# Designing an antibody Fv against a USP8 dimerisation domain-containing protein

Target, a USP8 dimerisation domain-containing protein from Amniota: MPAVASVPKELYLCTSLKDLNKKTEIKAEKTSTKNYVQSALKIFKAAEECRLDRDEEKAYVLYMKYVTVYNLIKKRPDFKQQQDYFHSILGPTNIKKAIEEAERLSESLKLRYV

Starting Fv, with heavy (HC) and light (LC) chains each numbered sequentially: VH: QVQLVQSGAEVKKPGSSVKVSCKASGGTDSIVSFSWVRQAPGQGLEWMGRIILIISSPNYAQKFQGRVTITADESTSTAYMELSSLRSEDTAVYYCASLEIFPGADLQITQIWGQGTMVTVSS VL: DIQMTQSPSSLSASVGDRVTITCRASQGIYSALAWYQQKPGKAPKLLIYDASKLATGVPSRFSGSGSGTDFTFTISSLQPEDIATYYCQQKYGGLRTFGGGTKVEIK

The predicted pose of the binder on its target:
């Protein structure tokens, strides 16, 4: 018998990419840079679980939150002073993967939302 | 080196609720999510649900939707599963399991299981 | 929820035999499939995730293959300690479904 094609998980969170992007918002600057870095790593790991699950909407939200947090904290003086330390916690290639996956997922979701 | 310890065995009457706890110790910062799985005597494994900790977002099997609530307290590294409107067929061993993900060139995934909690539902 | 059909329900084999277990999903799930081992009286143990990737510390005699709807689990050379029930589990979309299990016994 021919193989049945696999498709991503049915859309369930939002009806448009614009509305999905609202779920990626983060409250700025209520905690230390160290706490943000630790939370960012946990967000990235959760994005990876959702990616393996083939849940595009949730994976996109989590990768975008990671990118957002990273962009917010990289401008802080204490982050700049200790870049090697903070990148060792984050994993030096994880930001590249998060950006690449967010771009791939946004293109997929744009097509799927109408 | 994560370890999961579950709350003790329970005997419940039909129509009541049970809440089972699952406390993690050891390198708990690696834990991404908790899952709950049950096994009735002599039967196979039955997945109930999972919660991803950082977003507190549970997913439930359709069979348990409306009866199960899975929560987690990140400050204590403890997951909870509450099952309501108990029936005799809910008699089972209830397991929690944690998922640990270590990013890298190849992902490394570890899953640790609790010892199980026997829940007996009888008149 | 996605249904998983696992076969056979039981099998008996000799030490050294190649053992094959199959699972079929009711829809395509890419490679979002895991295999578990459960020994009597114990919690399950993850052996394989994402259809073919060994979990940490799992012996190489265990392997998995497949994608889409059809998946295969293989023990290349059955050992006495491999007496257990084996389960597939689909992991697609944040939901999970176990197969019915395969009880493996040694002749």
């Amino acid at each position: 018998m021919p193989a049945v094609a696999s498709v991503p998980k049915e859309l369930y969170l939002c009806t448009s990419l614009k509305d999905l992007n609202k779920k990626t918002e983060i409250k700025a600057e209520k905690t230390s840079t160290k706490n943000y870095v630790q939370s960012a790593l946990k967000i990235f790991k959760a994005a990876e679980e959702c990616r393996l699950d083939r849940d595009e909407e949730k994976a996109y939200v989590l990768y975008m939150k990671y990118v957002t947090v990273y962009n917010l904290i990289k401008k802080r003086p204490d982050f700049k002073q200790q870049q090697d330390y903070f990148h060792s916690i984050l994993g030096p290639t994880n930001i590249k993967k998060a950006i690449e996956e967010a771009e791939r997922l946004s293109e997929s979701l744009k097509l799927r939302y109408v | 080196q994560v370890q999961l310890v579950q709350s003790g065995a329970e005997v419940k009457k039909p129509g009541s609720s049970v809440k089972v706890s699952c406390k993690a110790s050891g390198g708990t910062d690696s834990i991404v999510s908790f899952s709950w799985v049950r096994q009735a005597p002599g039967q196979g494994l039955e997945w109930m649900g999972r919660i991803i900790l950082i977003i507190s977002s549970p997913n439930y099997a359709q069979k348990f939707q409306g009866r199960v609530t899975i929560t987690a307290d990140e400050s204590t590294s403890t997951a909870y599963m509450e099952l309501s409107s108990l029936r005799s067929e809910d008699t089972a061993v209830y397991y929690c399991a944690s998922l640990e993900i270590f990013p890298g060139a190849d992902l490394q995934i570890t899953q640790i299981w609790g010892q199980g909690t026997m829940v007996t539902v009888s008149s | 929820d996605i249904q998983m059909t696992q076969s056979p329900s039981s099998l008996s084999a000799s030490v050294g035999d190649r053992v094959t277990i199959t699972c079929r999903a009711s829809q395509g799930i890419y490679s979002a499939l895991a295999w578990y081992q459960q020994k009597p009286g114990k919690a399950p143990k993850l052996l394989i995730y994402d259809a073919s990737k060994l979990a940490t510390g799992v012996p190489s005699r265990f392997s998995g293959s497949g994608s889409g709807t059809d998946f295969t689990f293989t023990i290349s050379s059955l050992q006495p300690e491999d007496i257990a029930t084996y389960y597939c589990q689909q992991k697609y979309g944040g939901l999970r479904t176990f197969g019915g299990g395969t009880k493996v016994e040694i002749k």

All structures and binding effects here are computed, not measured.

## Around target Glu49, Asp53 and Lys58

Q: HC Ser57 hydrogen-bonds to target Lys58, and LC Gly94 grazes target Asp53. What does HC S57T/LC G94V do?

A: The mutant ranks far worse than its parent, the starting design, and has no reliable pose. Either branched side chain might crowd the interface.

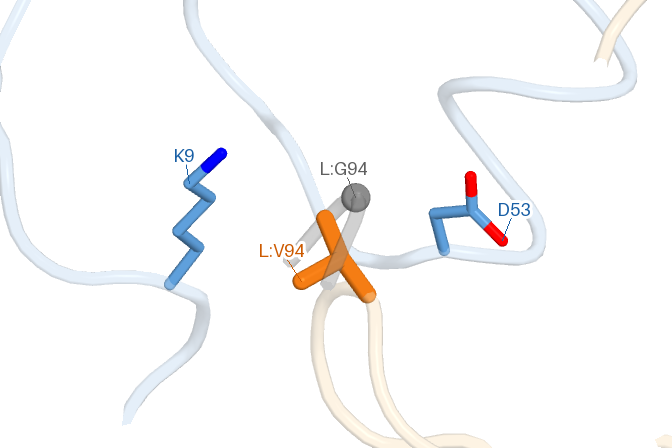
LC G94V near target Lys9 and Asp53, with the old side chain gray, the new one orange and target residues blue. Throughout, dashed lines are the polar contacts of just the one model drawn; the text goes by what most predictions agree on, which may be fewer bonds.

Q: LC Gly28 brushes target residues 4–6, while LC Arg96 forms salt bridges with target Glu49 and Asp53. How does LC G28M/R96H fare?

A: It ranks better and becomes the parent. LC His96 hydrogen-bonds to target Asp53, and LC Met28 finds no steady partner. The contacts do not explain the gain, since hydrogen bonds to target Lys45 and Lys58 also disappear.

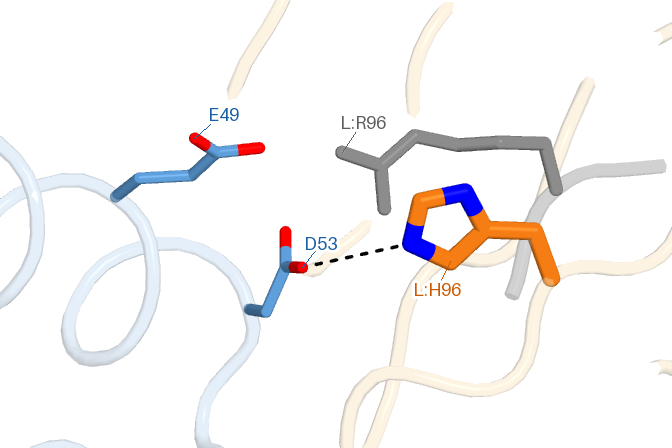
LC R96H beside target Glu49 and Asp53.

Q: HC Ile52 lightly touches target Ala46, Glu49 and Cys50, and LC Ala32 skims target residues 52–54. What follows from HC I52N/LC A32R?

A: The predicted effect is strongly negative, and the pose is uncertain. Lost hydrophobic surface or arginine's bulk could be responsible.

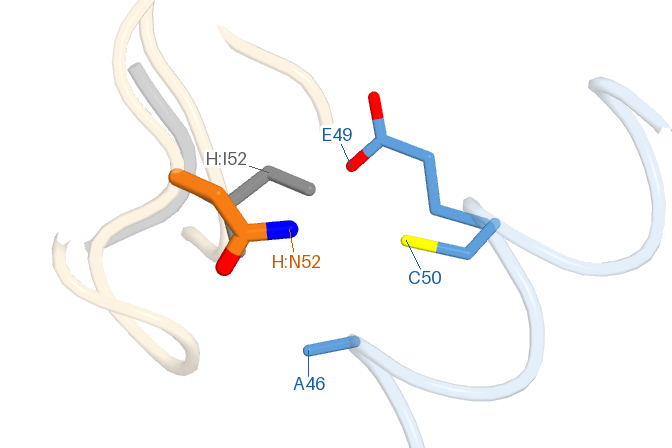
HC I52N overlaid on the parent's pose, with target Ala46, Glu49 and Cys50.

Q: HC Ser33 hydrogen-bonds to target Glu49, and LC Gly93 shares a backbone hydrogen bond with target Asp53. What about HC S33H/LC G93R?

A: It is predicted to bind more weakly. Both bonds persist and HC His33 packs against target Glu49, but LC Arg93 lies near target Arg112, suggesting charge repulsion.

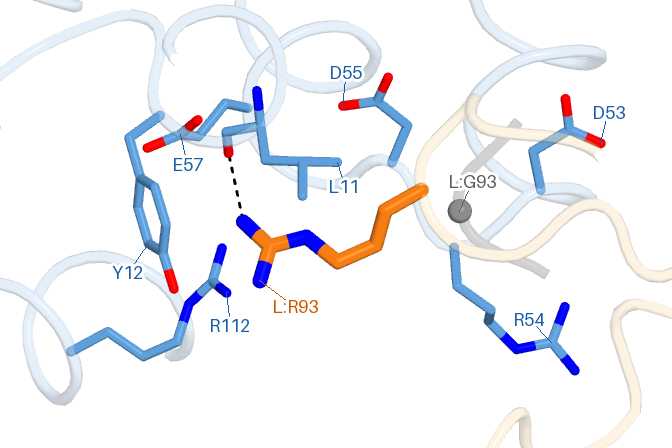
LC G93R with target Asp53, Arg54 and Arg112.

Q: HC Asn59 grazes target Lys58, as HC Ile109 does target Leu52. How does HC N59Y/I109Y compare?

A: It ranks far worse, without a dependable pose. One or both sites may lack room for a ring.

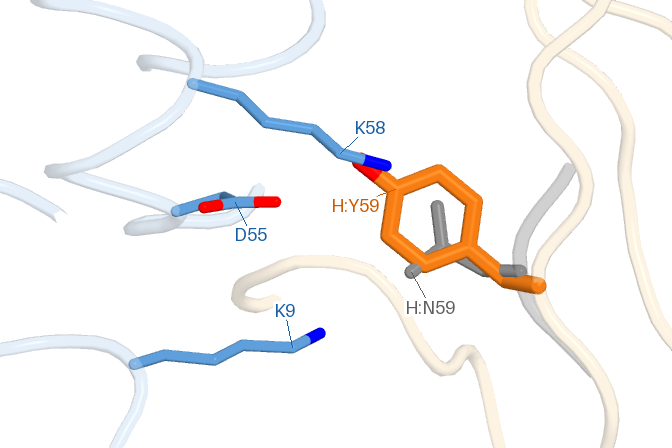
HC N59Y overlaid on the parent's pose, near target Lys9, Asp55 and Lys58.

## The loops around target residues 48–55

Q: LC Lys91 makes only glancing contact with target Asp53. What does LC K91V change?

A: The predicted effect is negative. LC Val91 merely brushes target Leu52 and Asp53. Lysine's positive charge probably complements the aspartate even without a salt bridge.

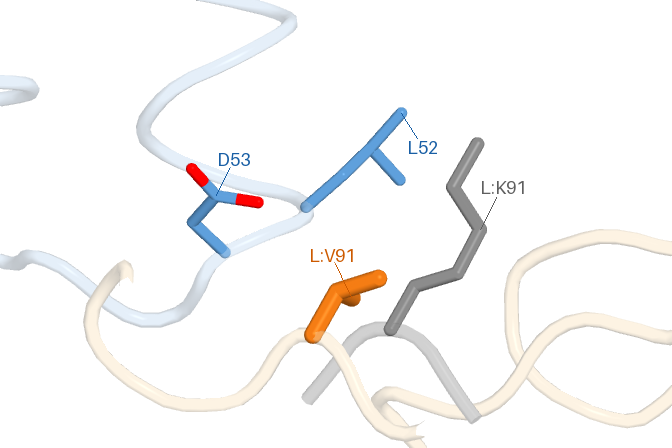
LC K91V beside target Leu52 and Asp53.

Q: LC Asp50 rests against target Leu52 and forms a salt bridge with target Arg54. What happens with LC D50E?

A: This mutant is predicted to bind more tightly and is carried forward. LC Glu50 keeps the leucine contact but lacks the salt bridge in this model. Its extra methylene may fit better against the leucine, though the contacts leave the reason open.

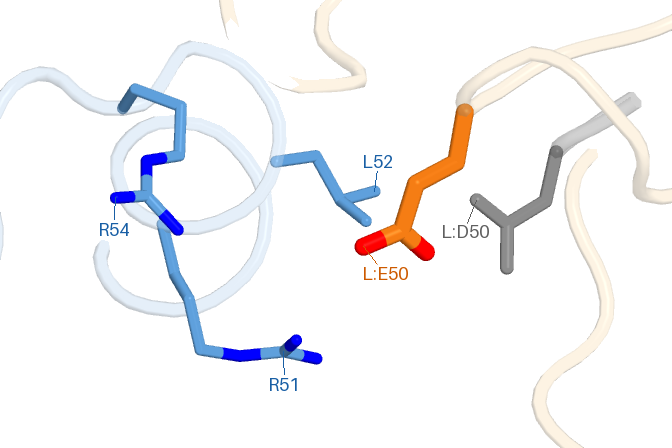
LC D50E with target Arg51, Leu52 and Arg54.

Q: LC Ala32 skims target residues 52–54, and LC Gly94 grazes target Asp53 and Asp55. Where does LC A32H/G94Y rank?

A: It ranks far worse and cannot be placed reliably. Both mutations put rings at small positions, so crowding is plausible.

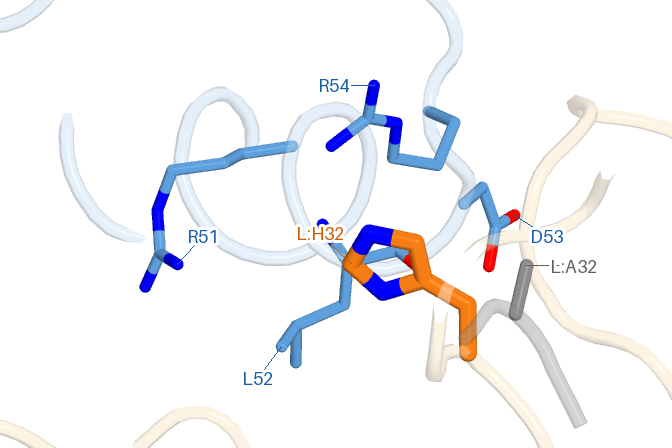
LC A32H overlaid on the parent's pose, beside target residues 51–54.

Q: HC Ile101 packs against target Glu48 and Glu49, and LC Gln27 hydrogen-bonds to the backbone of target Val7. What does HC I101M/LC Q27E do?

A: Predicted binding is much weaker, with no trustworthy pose. Either altered packing or the added negative charge could matter.

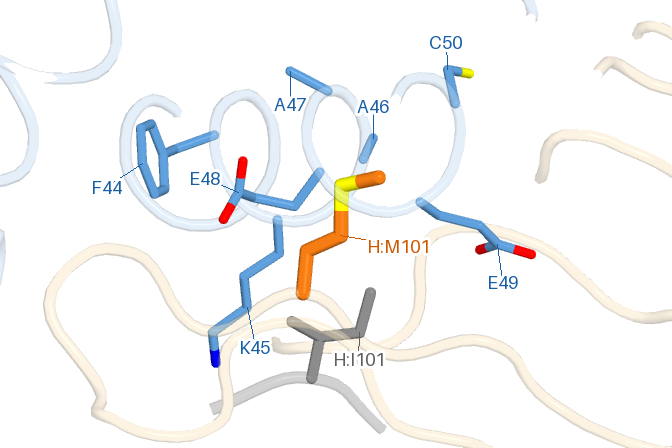
HC I101M overlaid on the parent's pose, along target residues 44–50.

Q: What about LC A32Y alone, replacing the alanine that skims target residues 52–54?

A: The predicted effect is strongly negative, and no clear pose emerges. This mutation isolates the position: space there is probably limited, which also fits the mutants carrying arginine and histidine.

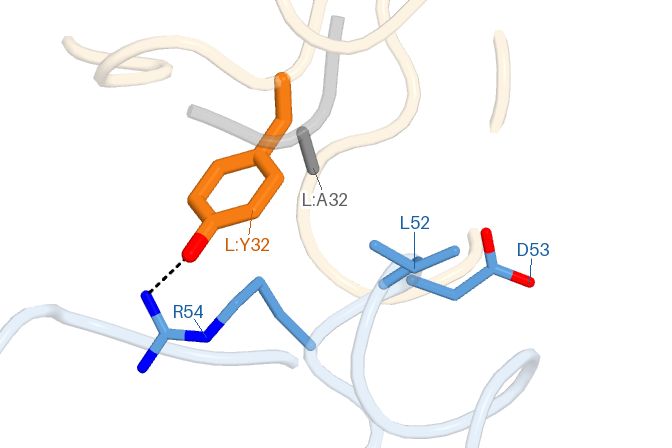
LC A32Y with target Leu52, Asp53 and Arg54.

## Target Leu62, Arg54 and the rim

Q: HC Ile55 lies against target Leu62, and HC Ser57 now only grazes target Lys58. How does HC I55S/S57N fare?

A: It ranks about the same, so the parent stays. HC Ser55 has no steady contact, and HC Asn57 still grazes the lysine. HC Ile52 loses packing against target Glu49, while HC Ile101 gains it against target Lys45, perhaps compensating.

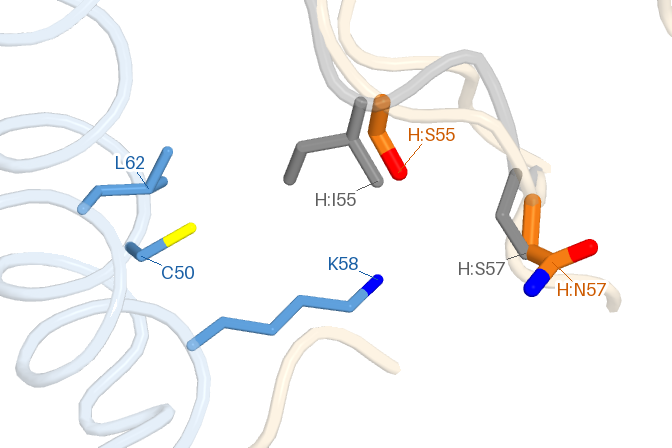
HC I55S/S57N near target Cys50, Lys58 and Leu62.

Q: HC Thr28 has no steady target partner, while LC Tyr30 leans on target Arg54. What comes of HC T28S/LC Y30S?

A: The predicted effect is positive, making this the parent. LC Ser30 hydrogen-bonds to target Arg54, which also gains a salt bridge from LC Glu50. HC Ser28 brushes target Lys42, and HC Val32 and HC Ile101 gain packing against target Lys42 and Lys45, respectively. LC Tyr92 lets go of target Lys9, and HC Ile52 stops packing against target Glu49. Better polar pairing around the arginine may outweigh these losses, but neither mutation is tested alone.

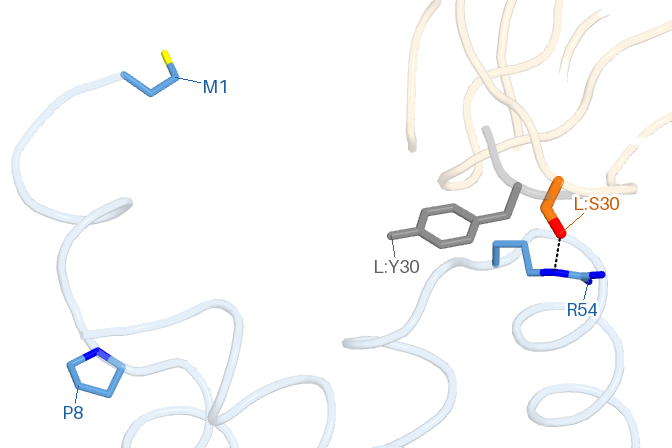
LC Y30S with target Met1, Pro8 and Arg54.

Q: HC Glu100 makes no lasting target contact, and LC Ser31 lightly touches target Arg54. What does HC E100L/LC S31T do?

A: It ranks worse, although LC Thr31 hydrogen-bonds to the arginine. HC Leu100 has no steady partner either, so the contacts leave the loss unexplained.

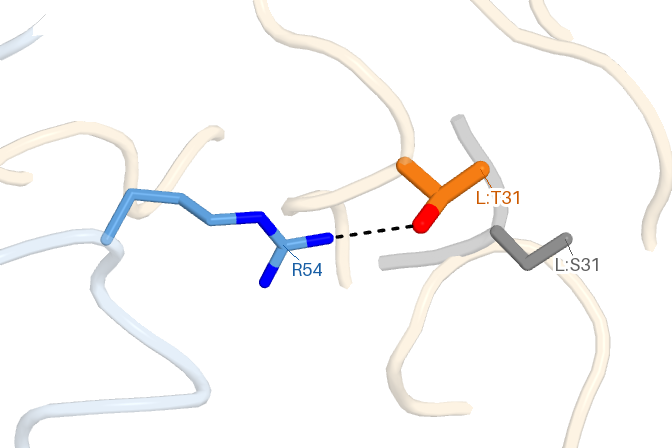
LC S31T beside target Arg54.

Q: LC Lys53 also lacks a steady target partner. With LC Ser31 again grazing target Arg54, how does LC S31T/K53R compare?

A: The predicted effect is neutral, and the parent is kept. LC Thr31 again bonds to target Arg54, LC Ala32 now packs against that residue, and LC Arg53 stays unengaged. This hints, without proof, that HC E100L causes the previous loss.

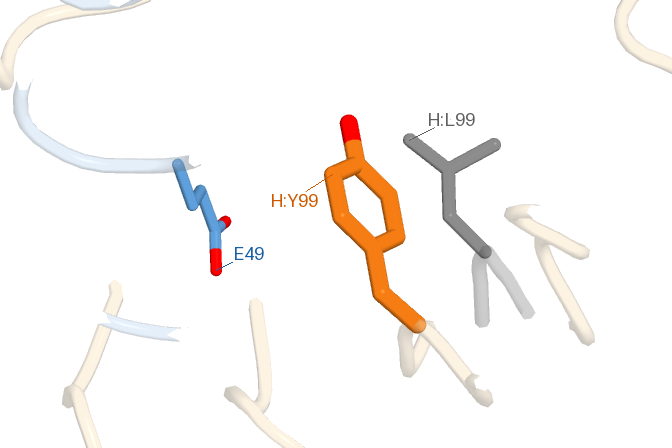
LC S31T near target Arg54, with the parent overlaid on the mutant's pose.

## Packing by HC CDR3 and LC CDR3

Q: HC Asp29 brushes target Gln38 and Lys42, and HC Leu99 packs against target Glu49. What happens with HC D29W/L99Y?

A: The mutant is predicted to bind far more weakly, and its placement is uncertain. Either aromatic side chain may be too large.

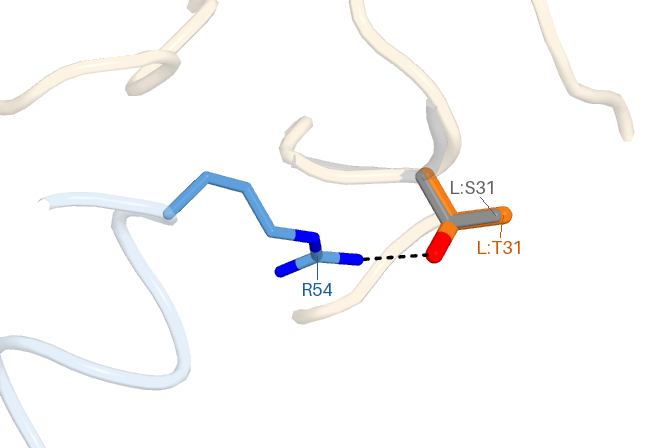
LC S31T near target Arg54, with the parent overlaid on the mutant's pose.

Q: HC Ile109 grazes target Leu52, while LC Tyr92 rests against target Arg54. Where does HC I109R/LC Y92W rank?

A: It ranks far worse, with no credible pose. A charge beside the leucine or a larger ring against the arginine could spoil the fit.

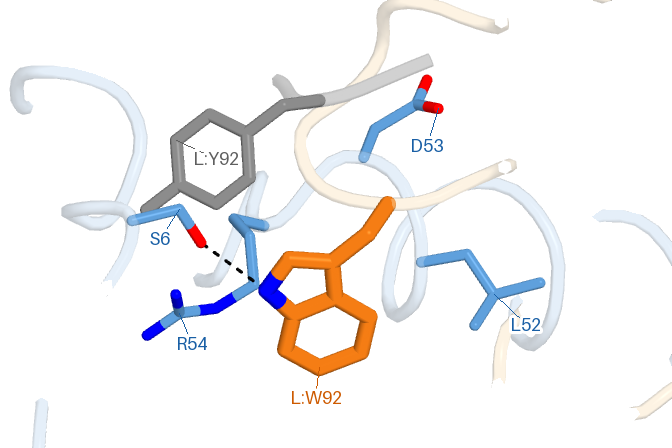
LC Y92W with target Ser6, Leu52, Asp53 and Arg54.

Q: HC Pro103 sits against target Phe44 and Lys45, and LC Gly93 bonds backbone to backbone with target Asp53. What about HC P103R/LC G93T?

A: The predicted effect is strongly negative, leaving the pose unresolved. The loops may depend on proline's compact packing, glycine's backbone freedom, or both.

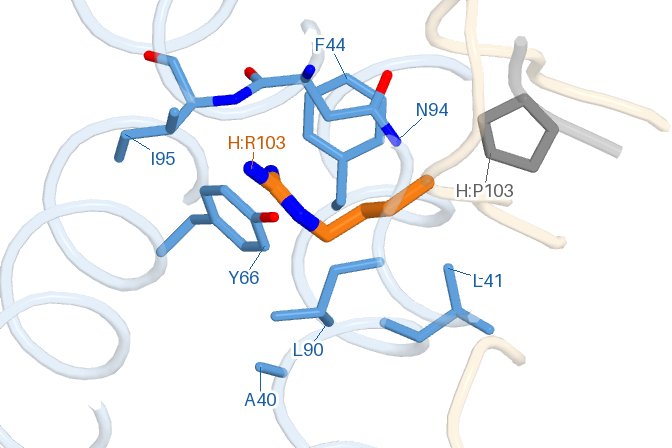
HC P103R overlaid on the parent's pose, near target Leu41, Phe44 and Asn94.

## The interface as a whole

The best design carries HC T28S and LC G28M/Y30S/D50E/R96H. It ranks far better than the start and has a confidently predicted interface.

Its sequence: VH: QVQLVQSGAEVKKPGSSVKVSCKASGGSDSIVSFSWVRQAPGQGLEWMGRIILIISSPNYAQKFQGRVTITADESTSTAYMELSSLRSEDTAVYYCASLEIFPGADLQITQIWGQGTMVTVSS VL: DIQMTQSPSSLSASVGDRVTITCRASQMISSALAWYQQKPGKAPKLLIYEASKLATGVPSRFSGSGSGTDFTFTISSLQPEDIATYYCQQKYGGLHTFGGGTKVEIK

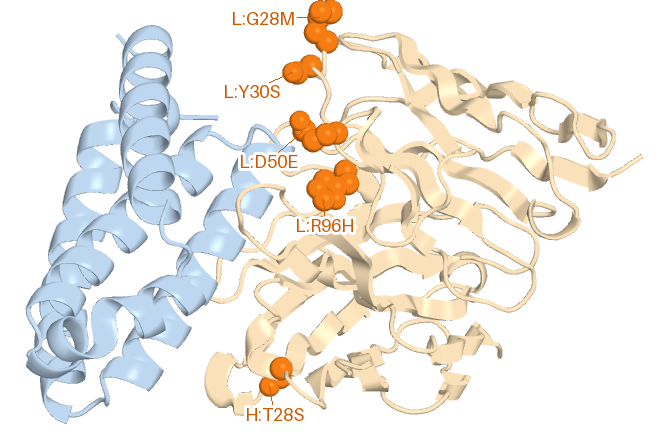
The final complex, with the target pale blue, the binder pale orange and side chains that differ from the start as orange spheres.

The predictions favor polar and charged partners for target Glu49, Asp53 and Arg54. HC Arg50 bridges both acids, HC Ser33 hydrogen-bonds to the glutamate, and LC His96 and the LC Gly93 backbone bond to the aspartate, with positive LC Lys91 alongside. Target Arg54 takes a hydrogen bond from small LC Ser30, a salt bridge from LC Glu50 and aromatic packing from LC Tyr92.

Along target helix residues 42–49, the favored design uses nonaromatic hydrophobic side chains: HC Val32, Ile54, Leu99, Ile101 and Pro103. The contact between HC Ile55 and target Leu62 appears more dispensable.

The predictions argue most directly against bulk at LC position 32 and against trading LC Lys91 for valine. Paired mutations also suggest keeping LC Gly93, LC Gly94 and HC Glu100, and avoiding large side chains where the parent only grazes the target, since light contact need not mean spare room.